Nanobody design against a Rhodococcus DUF6932 family protein

Target, a DUF6932 family protein from Rhodococcus: MTHTETGDLLLTPGRVRMPIEQVCDVWGFNEHRRELFKELETYLRLISKIITIEAYWLSGTLLTDKEFPSDVDVVLVINDELIENLAGGAKLLVTAEGLQELADRRRLRIDGYILPWMVRPSVAYQAKDEKYLLARGYWDDFWMRLRSVPKGETPVRTCALPRRGYVEVIVNGYR

Starting nanobody, numbered sequentially along the chain: QVQLQESGGGLVQPGGSLRLSCAASGTDFDSANLGWYRQAPGKERELVASIVLDILRSYAESVEGRFTISRDNVKNTLYLQMNSLKPEDTAMYYCRDDKSGSWGQGTQVTVSS

Predicted starting complex, target first:
């Protein structure tokens, strides 16, 4: 296991696939953190009643040595065809606004985002793929950042460098 | 297989109220994505109200403020309270378990003087 070799319980840059049990073993080192992981479990279970989650990506201060992170930052990776085929009010849940309302109403400290996963057999780029590729690149880039100035200060260029890795947890698997 | 049965429709004057019920039997009504739809003659079915995870409620613009969706988990029943009814609300009303795609048989609501 090569994560945490840099100190501060930081992964080396990249997306590291890890079972949730290992994530909890490494970053669940106090009661506050274990409560956040329980809240994440509840959050994922509720969403799974509505739509299949293929995987999720974790980053943020949870995956550091910070004693008391305020929340869990998670990107939900969900098959785009399943999102498109949602009926009724479930379309509202599978949005940034719906996820925020779920977290607020259930008092879960989860900051959730959705990455629609587009599986295309063709290797040829198509214009319809642009939003997906930009979003996937955005999360890969942002999830590898580590704030290099105190919170609230103007970001500097080093804040954008890929200075840490993030975790991918497989749930139902990419299909 | 889940069976959905609507009731509570009828004839009502403009401005009146009705409460629709949808009872589920058979499989688990533990679906977290429930809705009421309606279909007027010659028109497509449209979503009227939905409730997701017993928390998130949404309404079509035409009924906002007049209709209220609710659920009784003990009775395994979905409700639609319809107030300030207008002739435009005349339609066959259906409940649906949006996850399974199951539909009820429908209940007629007619708003006429």
């Amino acid at each position: 296991m090569t994560h945490t070799e840099t100190g501060d319980l930081l992964l080396t840059p990249g997306r590291v696939r890890m079972p949730i049990e290992q994530v909890c073993d490494v970053w669940g080192f106090n009661e506050h953190r274990r409560e956040l992981f329980k809240e994440l479990e509840t959050y994922l279970r509720l969403i799974s009643k509505i739509i299949t989650i293929e995987a999720y990506w974790l980053s943020g201060t949870l995956l550091t040595d910070k004693e008391f992170p305020s929340d869990v930052d998670v990107v939900l990776v969900i098959n785009d065809e399943l999102i498109e085929n949602l009926a009724g009010g479930a379309k509202l849940l599978v949005t940034a606004e719906g996820l925020q309302e779920l977290a607020d109403r259930r008092r879960l400290r989860i900051d959730g985002y959705i990455l629609p996963w587009m599986v295309r057999p063709s290797v040829a780029y198509q214009a319809k793929d642009e939003k997906y590729l930009l979003a996937r690149g955005y999360w890969d880039d942002f999830w590898m950042r580590l704030r290099s100035v105190p919170k609230g200060e103007t970001p500097v260029r080093t804040c954008a460098l890929p200075r840490r890795g993030y975790v991918e947890v497989i749930v139902n698997g990419y299909r | 297989q889940v069976q959905l049965q609507e009731s509570g429709g009828g004839l009502v004057q403009p401005g009146g109220s009705l409460r629709l019920s949808c009872a589920a039997s058979g499989t688990d009504f533990d679906s977290a994505n429930l809705g009421w739809y309606r279909q007027a003659p010659g028109k497509e079915r449209e979503l009227v109200a939905s409730i997701v995870l017993d928390i998130l409620r949404s309404y079509a613009e035409s009924v906002e403020g007049r209709f209220t969706i609710s659920r009784d988990n003990v009775k395994n029943t979905l409700y639609l309270q319809m107030n300030s009814l207008k002739p435009e609300d005349t339609a066959m009303y259906y409940c649906r378990d949006d996850k399974s795609g199951s539909w009820g048989q429908g209940t007629q609501v007619t708003v006429s003087s």

All structures and effects here are computed, not measured, with each outcome drawn from a comparison of predicted interfaces.

1. Q: What does Leu34Val + Val52Ala do to the starting design? The binder's Leu34, in CDR1, has no stable target contact, while Val52, in CDR2, packs against target Ile50, Gly89 and Leu93. A: The modelled interface improves, and this becomes the reference. Val34 stays off the target, and Ala52 keeps only Gly89. Elsewhere, some contacts go and others form, including a hydrogen bond from binder Ser50 to the target's Gly89 backbone. A smaller residue 52 may let CDR2 settle closer, though neither mutation is tested alone.

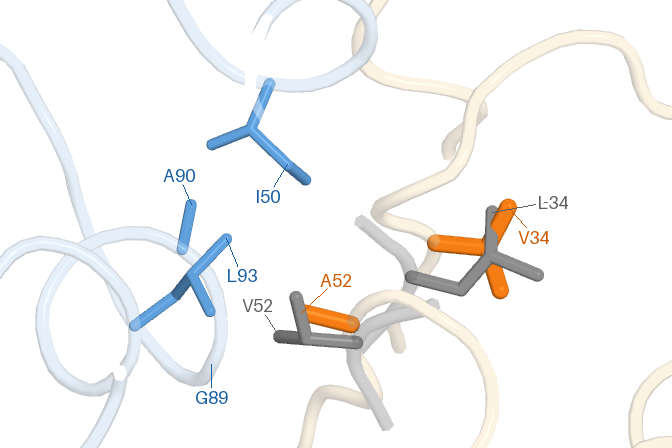
Val52Ala and Leu34Val with target Ile50, Gly89, Ala90 and Leu93; old side chains are gray, new ones orange and target residues blue. Each close-up shows one of several predicted models, with close polar atoms joined by dashes; the text counts only contacts that most of the models share.

2. Q: In CDR2, Leu53 sits against target Leu46, Ile50, Leu93 and Leu102, its backbone hydrogen-bonded to Arg106. Binder Ile55 touches target Leu102, Arg105 and Arg106, and binder Ser58 meets target Gly88 and Leu92. How does Leu53Tyr + Ile55Val + Ser58Asn fare? A: The predicted loss is large, with no reliable placement of the binder. Tyrosine may be too bulky and polar for that aliphatic patch, but the other mutations could contribute.

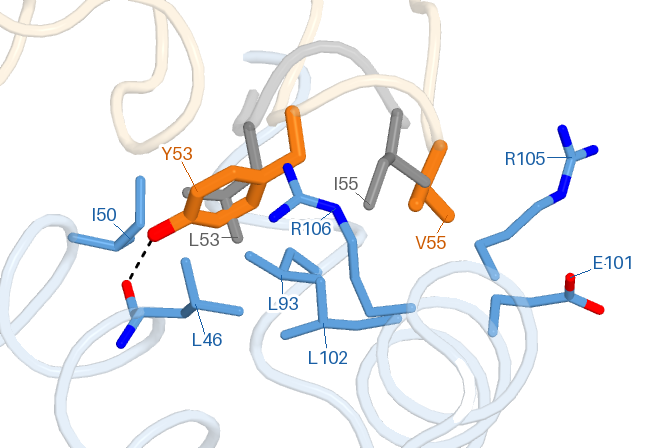
Leu53Tyr and Ile55Val with target Leu46, Ile50, Leu93, Leu102, Arg105 and Arg106.

3. Q: What about Ser50Tyr + Leu53Ala, replacing CDR2's hydrogen-bond partner for target Gly89 and the leucine lying among the target's hydrophobic helix residues? A: This is predicted to be severely damaging, and the complex has no well-defined arrangement. Alanine would leave the hydrophobic patch largely uncovered, and tyrosine may not fit beside the target backbone. Either could be responsible.

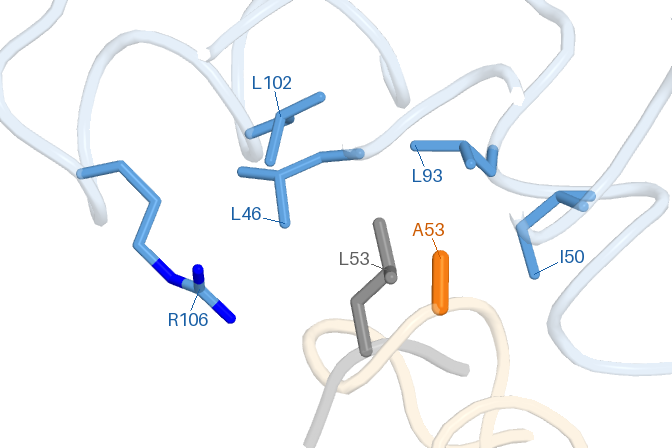
Leu53Ala, overlaid on the reference, with target Leu46, Ile50, Leu93, Leu102 and Arg106.

4. Q: In CDR1, Ala32 touches target Lys49 and Ile50, and Asn33 touches target Ala90. Binder Ile55 lies on target Leu102, Arg105 and Arg106. What follows from Ala32Glu + Asn33Gln + Ile55Thr? A: The modelled interface deteriorates. Glu32 keeps only Lys49, Gln33 hydrogen-bonds to the target backbone at Ala87, Gly89 and Ala90, and Thr55 touches target Glu101 and Arg105. The new hydrogen bonds may not repay the nonpolar packing lost at target Ile50 and Leu102.

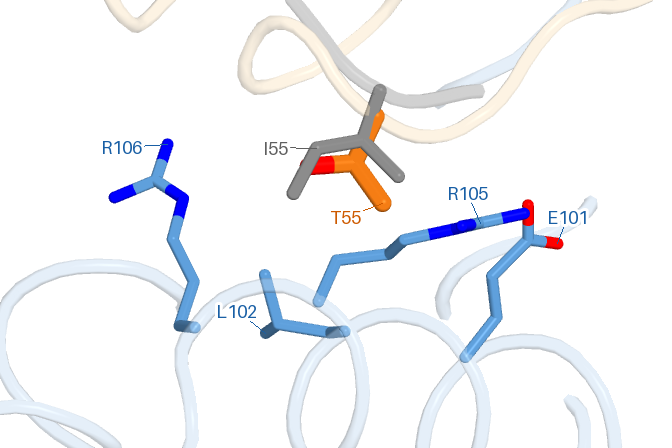
Ile55Thr with target Glu101, Leu102, Arg105 and Arg106.

5. Q: What happens with Asn33Met alone, where the CDR1 asparagine rests on target Ala90? A: A large loss is predicted, and the binder cannot be placed with confidence. The target offers backbone polar groups here, which may suit a short amide better than a longer nonpolar chain.

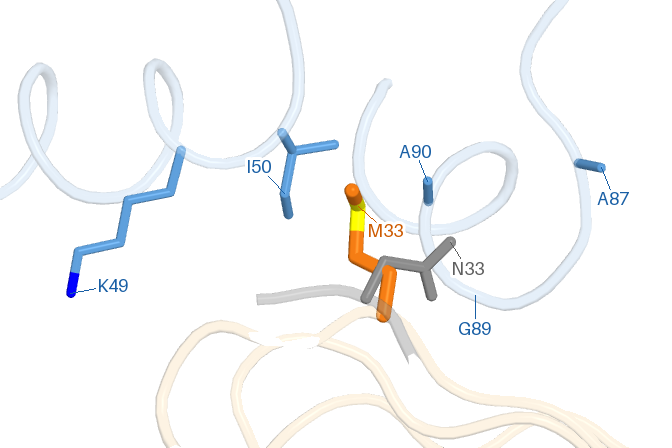
Asn33Met with target Lys49, Ile50, Ala87, Gly89 and Ala90.

6. Q: How does CDR2 take Leu53Arg + Ile55Ser + Leu56Ile? Leu53 covers the hydrophobic patch, Ile55 reaches target Leu102, Arg105 and Arg106, and Leu56 touches target Leu93 and Glu101. A: The modelled interface deteriorates sharply, leaving no trustworthy binding position. Arginine would put a charge among leucines and near the target's own positive residues, and serine offers little packing surface. The individual effects cannot be separated.

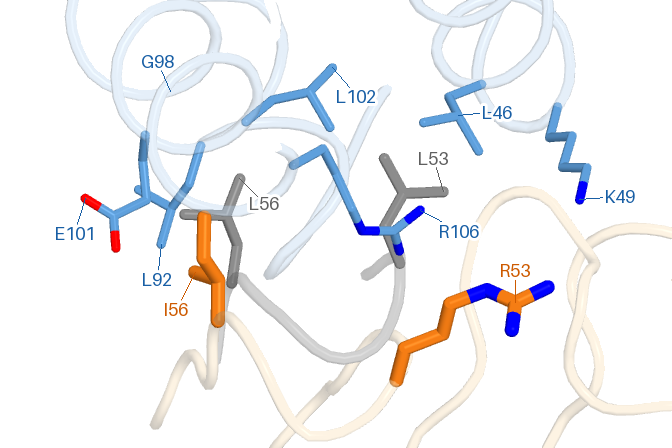
Leu53Arg and Leu56Ile, overlaid on the reference, with target Leu46, Lys49, Leu92, Glu101, Leu102 and Arg106.

7. Q: What does Leu56Phe do, given that this CDR2 leucine contacts target Leu93 and Glu101? A: It is predicted to be advantageous and becomes the reference. Phe56 keeps those contacts and adds target Gly89, Leu92, Gly98 and Leu102, while binder Ser58 loses touch with Leu92. The flat ring probably fills a hollow between helices, where glycines leave room and leucines supply nonpolar walls.

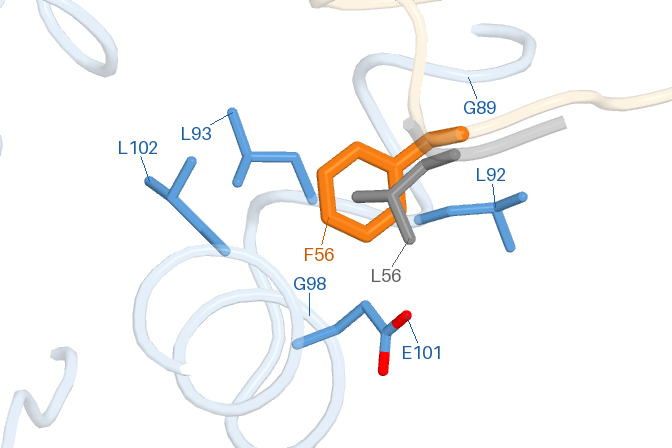
Leu56Phe with target Gly89, Leu92, Leu93, Gly98, Glu101 and Leu102.

8. Q: Next door in CDR2, Arg57 only grazes target Leu92. What is the effect of Arg57Leu? A: The mutation is predicted to be tolerated, with essentially no change, so the reference stays. Leu57 is just as marginal a contact, which suggests that neither charge nor hydrophobicity matters much here.

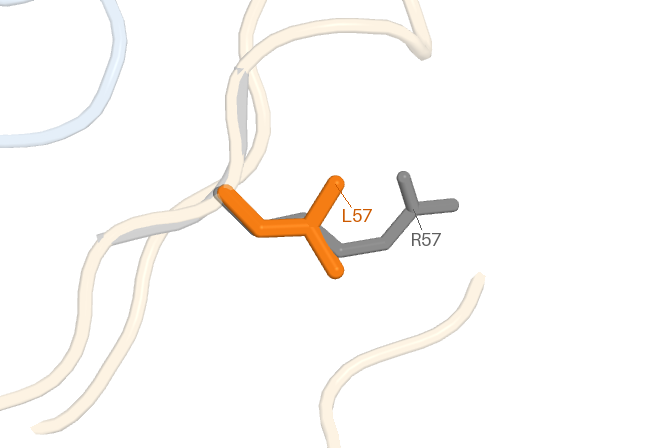
Arg57Leu, with no target residue near enough to be drawn.

9. Q: Leu53Ile + Phe56Leu alters the binder's leucine on target Leu46, Ile50, Leu93 and Leu102, and its ring between the target helices. What results? A: The predicted loss is large. Ile53 retains the backbone hydrogen bond to target Arg106 but misses Leu46, and Leu56 lacks the ring's contacts with target Leu92 and Leu102. Binder Asn33 gains a hydrogen bond to the target's Ala87 backbone. Thinner packing at both hydrophobic sites is the likely cause, so shape seems to matter as well as hydrophobicity.

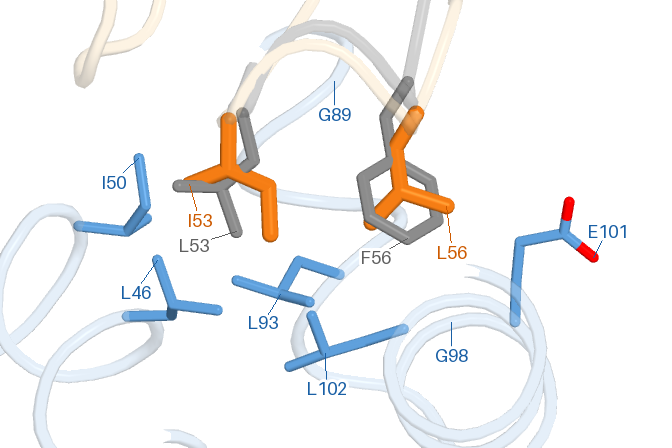
Phe56Leu and Leu53Ile with target Leu46, Ile50, Gly89, Leu93, Gly98 and Leu102.

10. Q: Binder Phe56 spans target Gly89, Leu92, Leu93, Gly98, Glu101 and Leu102. How does Phe56Trp compare? A: It is predicted to be strongly damaging, and no convincing complex emerges. The hollow that accepts a phenyl ring is probably too tight for the larger indole.

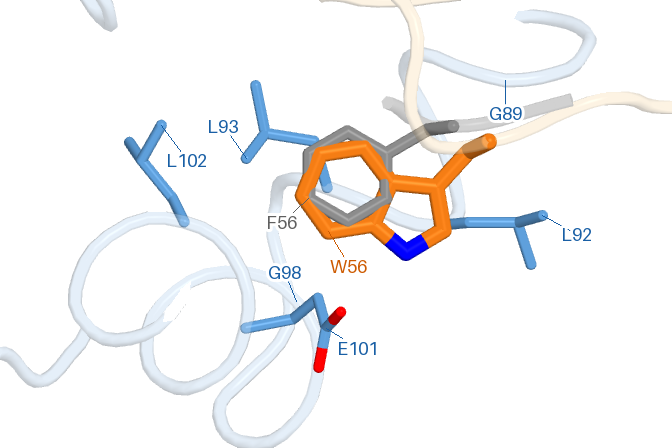
Phe56Trp with target Gly89, Leu92, Leu93, Gly98, Glu101 and Leu102.

11. Q: Asp30, in CDR1, forms a salt bridge with target Lys49, and binder Ser50 hydrogen-bonds to the target's Gly89 backbone. What comes of Asp30Tyr + Ser50Thr? A: The modelled interface deteriorates. Tyr30 finds no lasting contact, while Thr50 keeps the hydrogen bond and also touches target Gly88. The missing salt bridge or crowding by threonine's methyl group could explain the loss.

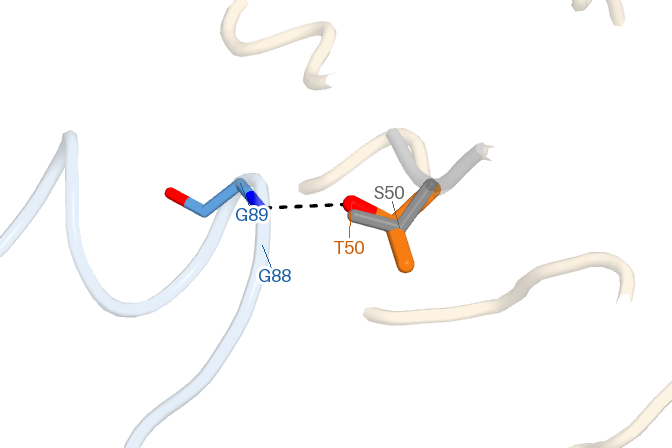
Ser50Thr with target Gly88 and Gly89.

12. Q: What does Ser50Gly + Phe56Leu do to the binder, whose serine bonds to target Gly89 and whose ring occupies the hollow? A: It brings a large predicted loss. Gly50 hardly reaches Gly89, and Leu56 touches only target Leu92, Leu93 and Glu101. Binder Asn33 gains a hydrogen bond to the target's Ala87 backbone and binder Ser58 regains target Leu92, but these apparently cannot replace the hydroxyl and the ring.

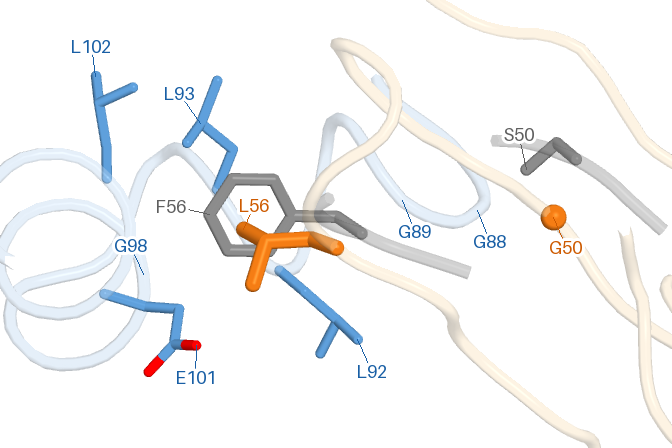
Phe56Leu and Ser50Gly with target Gly88, Gly89, Leu92, Leu93, Gly98 and Leu102.

13. Q: And Ser50Gly + Phe56Glu, which replaces the same hydrogen-bonding serine and the same ring? A: This is predicted to be damaging. Gly50 again loses the hydrogen bond. Glu56 lies on target Gly89, Leu92, Leu93 and Gly98 but misses Glu101 and Leu102, and binder Ala52 picks up target Leu93. A carboxylate should suit this nonpolar site poorly, yet the loss is smaller than with leucine in step 12, which the contacts do not readily explain.

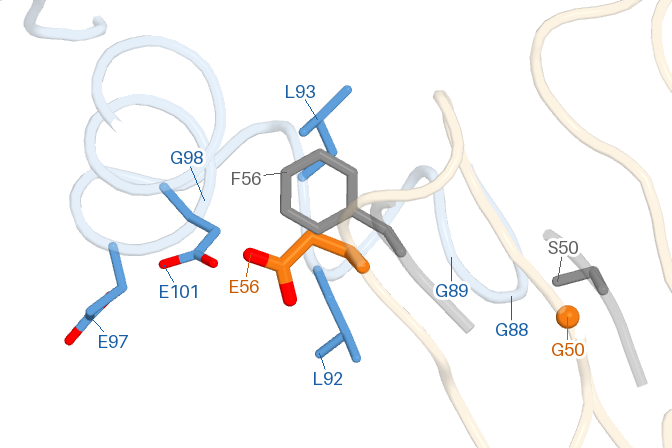
Phe56Glu and Ser50Gly with target Gly89, Leu92, Leu93, Glu97, Gly98 and Glu101.

14. Q: How does Ser50Gln fare on its own, at the binder's hydrogen bond to the target's Gly89 backbone? A: The modelled interface deteriorates greatly, although Gln50 still makes that bond. The contacts show no clear cause, but a longer side chain may hold the binder away from the target.

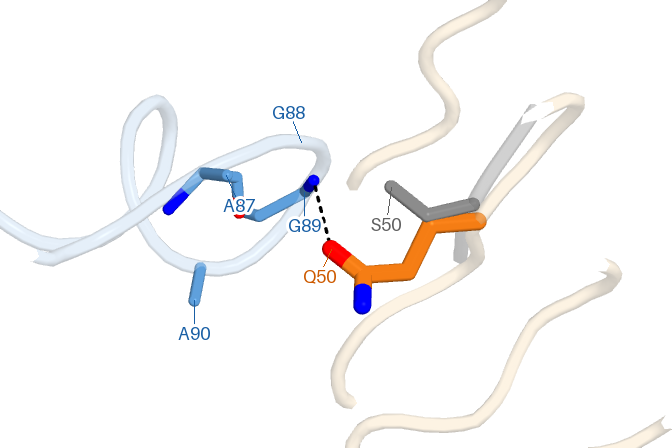
Ser50Gln with target Ala87, Gly88, Gly89 and Ala90.

15. Q: Binder Ser58 rests on target Gly88, and Lys99, in CDR3, has no persistent target contact. What is the outcome of Ser58Gln + Lys99Trp? A: A large loss is predicted. Gln58 adds a hydrogen bond to the Gly88 backbone, and Trp99 packs against target Lys49, Ile50 and Ile51. Contact with Lys49 also passes from binder Ala32 to Ser31. The added contacts do not account for the result, though the bulkier residues may shift the binder from its better fit.

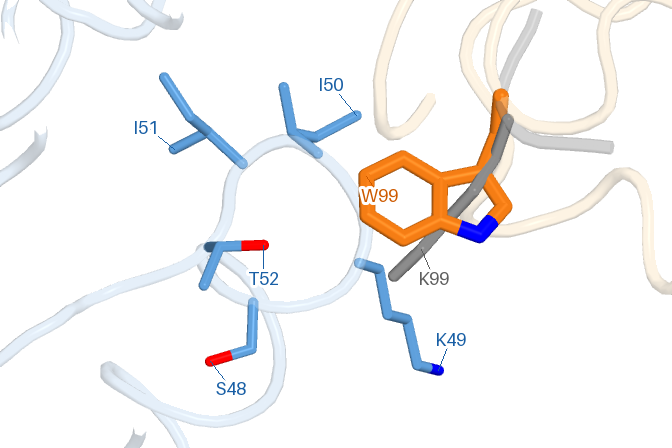
Lys99Trp with target Ser48, Lys49, Ile50, Ile51 and Thr52.

16. Q: What does Ser50Thr do by itself, where the binder's serine hydrogen-bonds to target Gly89? A: It is predicted to be damaging. As in step 11, Thr50 keeps the bond and touches target Gly88. This mutation is therefore enough to cause a loss without Asp30Tyr, probably because there is little room for an extra methyl group.

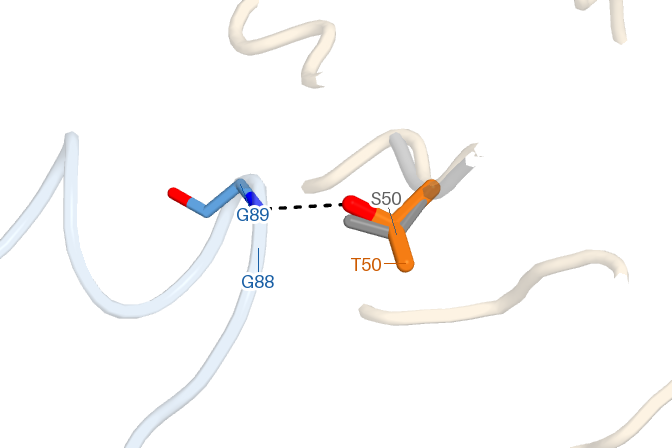
Ser50Thr with target Gly88 and Gly89.

17. Q: Ser31 in CDR1 and Asp98 in CDR3 make no consistent target contact, and binder Arg57 just brushes target Leu92. What about Ser31Pro + Arg57Ile + Asp98Glu? A: There is a predicted gain, and all three mutations enter the reference. Pro31 and Glu98 remain off the target and Ile57 still only skims Leu92, so contacts do not explain it. Proline might stiffen CDR1, but no mutation can be credited individually.

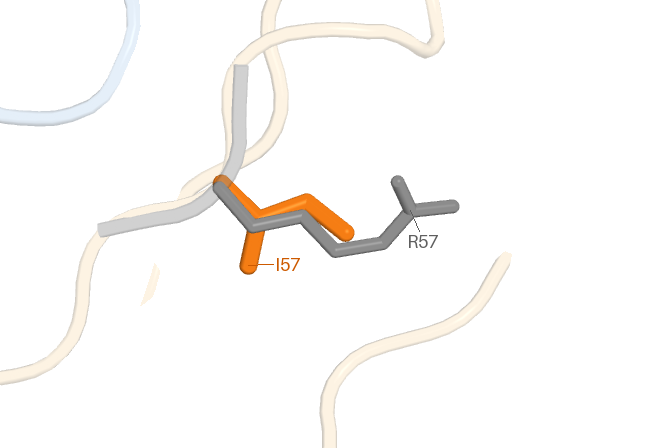
Arg57Ile, with no target residue near enough to be drawn.

18. Q: Binder Asp30 now touches target Lys49 only lightly, and binder Ile55 packs against target Arg105 and Arg106. How does Asp30Tyr + Ile55Leu perform? A: The modelled interface deteriorates, and the reference stands. Tyr30 has no stable contact, Leu55 trades target Arg106 for Leu102, and binder Leu53 gains target Lys49. Poorer packing along the arginine side chains or removal of a negative charge near Lys49 may be responsible.

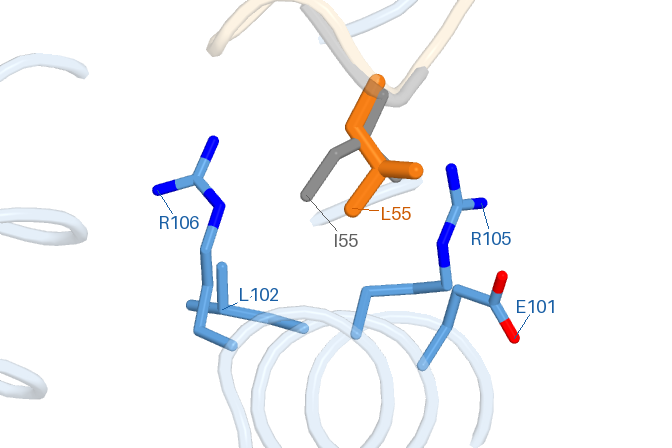
Ile55Leu with target Glu101, Leu102, Arg105 and Arg106.

The best design comes from step 17. It carries Ser31Pro + Leu34Val + Val52Ala + Leu56Phe + Arg57Ile + Asp98Glu, and its confidently modelled interface is a large predicted gain over the start.

Final sequence: QVQLQESGGGLVQPGGSLRLSCAASGTDFDPANVGWYRQAPGKERELVASIALDIFISYAESVEGRFTISRDNVKNTLYLQMNSLKPEDTAMYYCRDEKSGSWGQGTQVTVSS

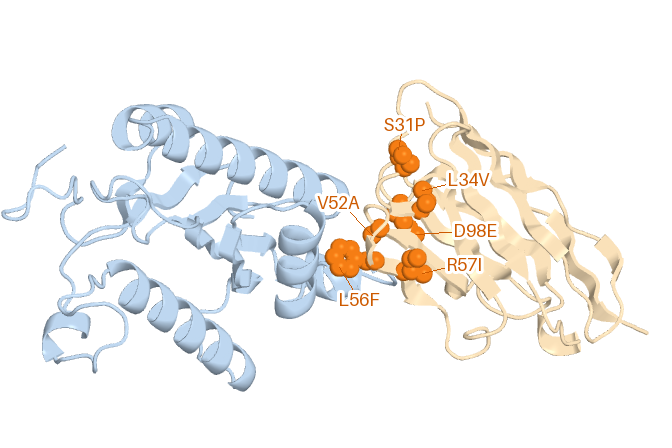
The final complex, with the target pale blue, the binder pale orange and side chains that differ from the start as orange spheres.

The predictions favor a binder that covers the target's hydrophobic helices with a closely fitted CDR2. The best-supported choice is phenylalanine at binder position 56, lying on target Gly89, Leu92, Leu93, Gly98, Glu101 and Leu102. Leucine does less well there and tryptophan far worse. Binder Leu53 packs against target Leu46, Ile50 and Leu102, with its backbone bonded to Arg106, and binder Ile55 lies along target Arg105 and Arg106. Every variant replacing either is a predicted loss, though always alongside other mutations.

Against the target's glycine-rich stretch, the predictions favor small residues: binder Ser50 for the hydrogen bond to the Gly89 backbone, Ala52 on Gly89 and Ser58 on Gly88. The evidence is firmest for serine at 50, where threonine and glutamine each do harm alone. CDR1 adds Ala32 on target Lys49 and Asn33 on target Ile50, while position 57 appears permissive. The predictions argue against methionine at 33, extra bulk at 50 or 56, and probably charge in the hydrophobic patches. New contacts or hydrogen bonds do not by themselves improve the modelled fit.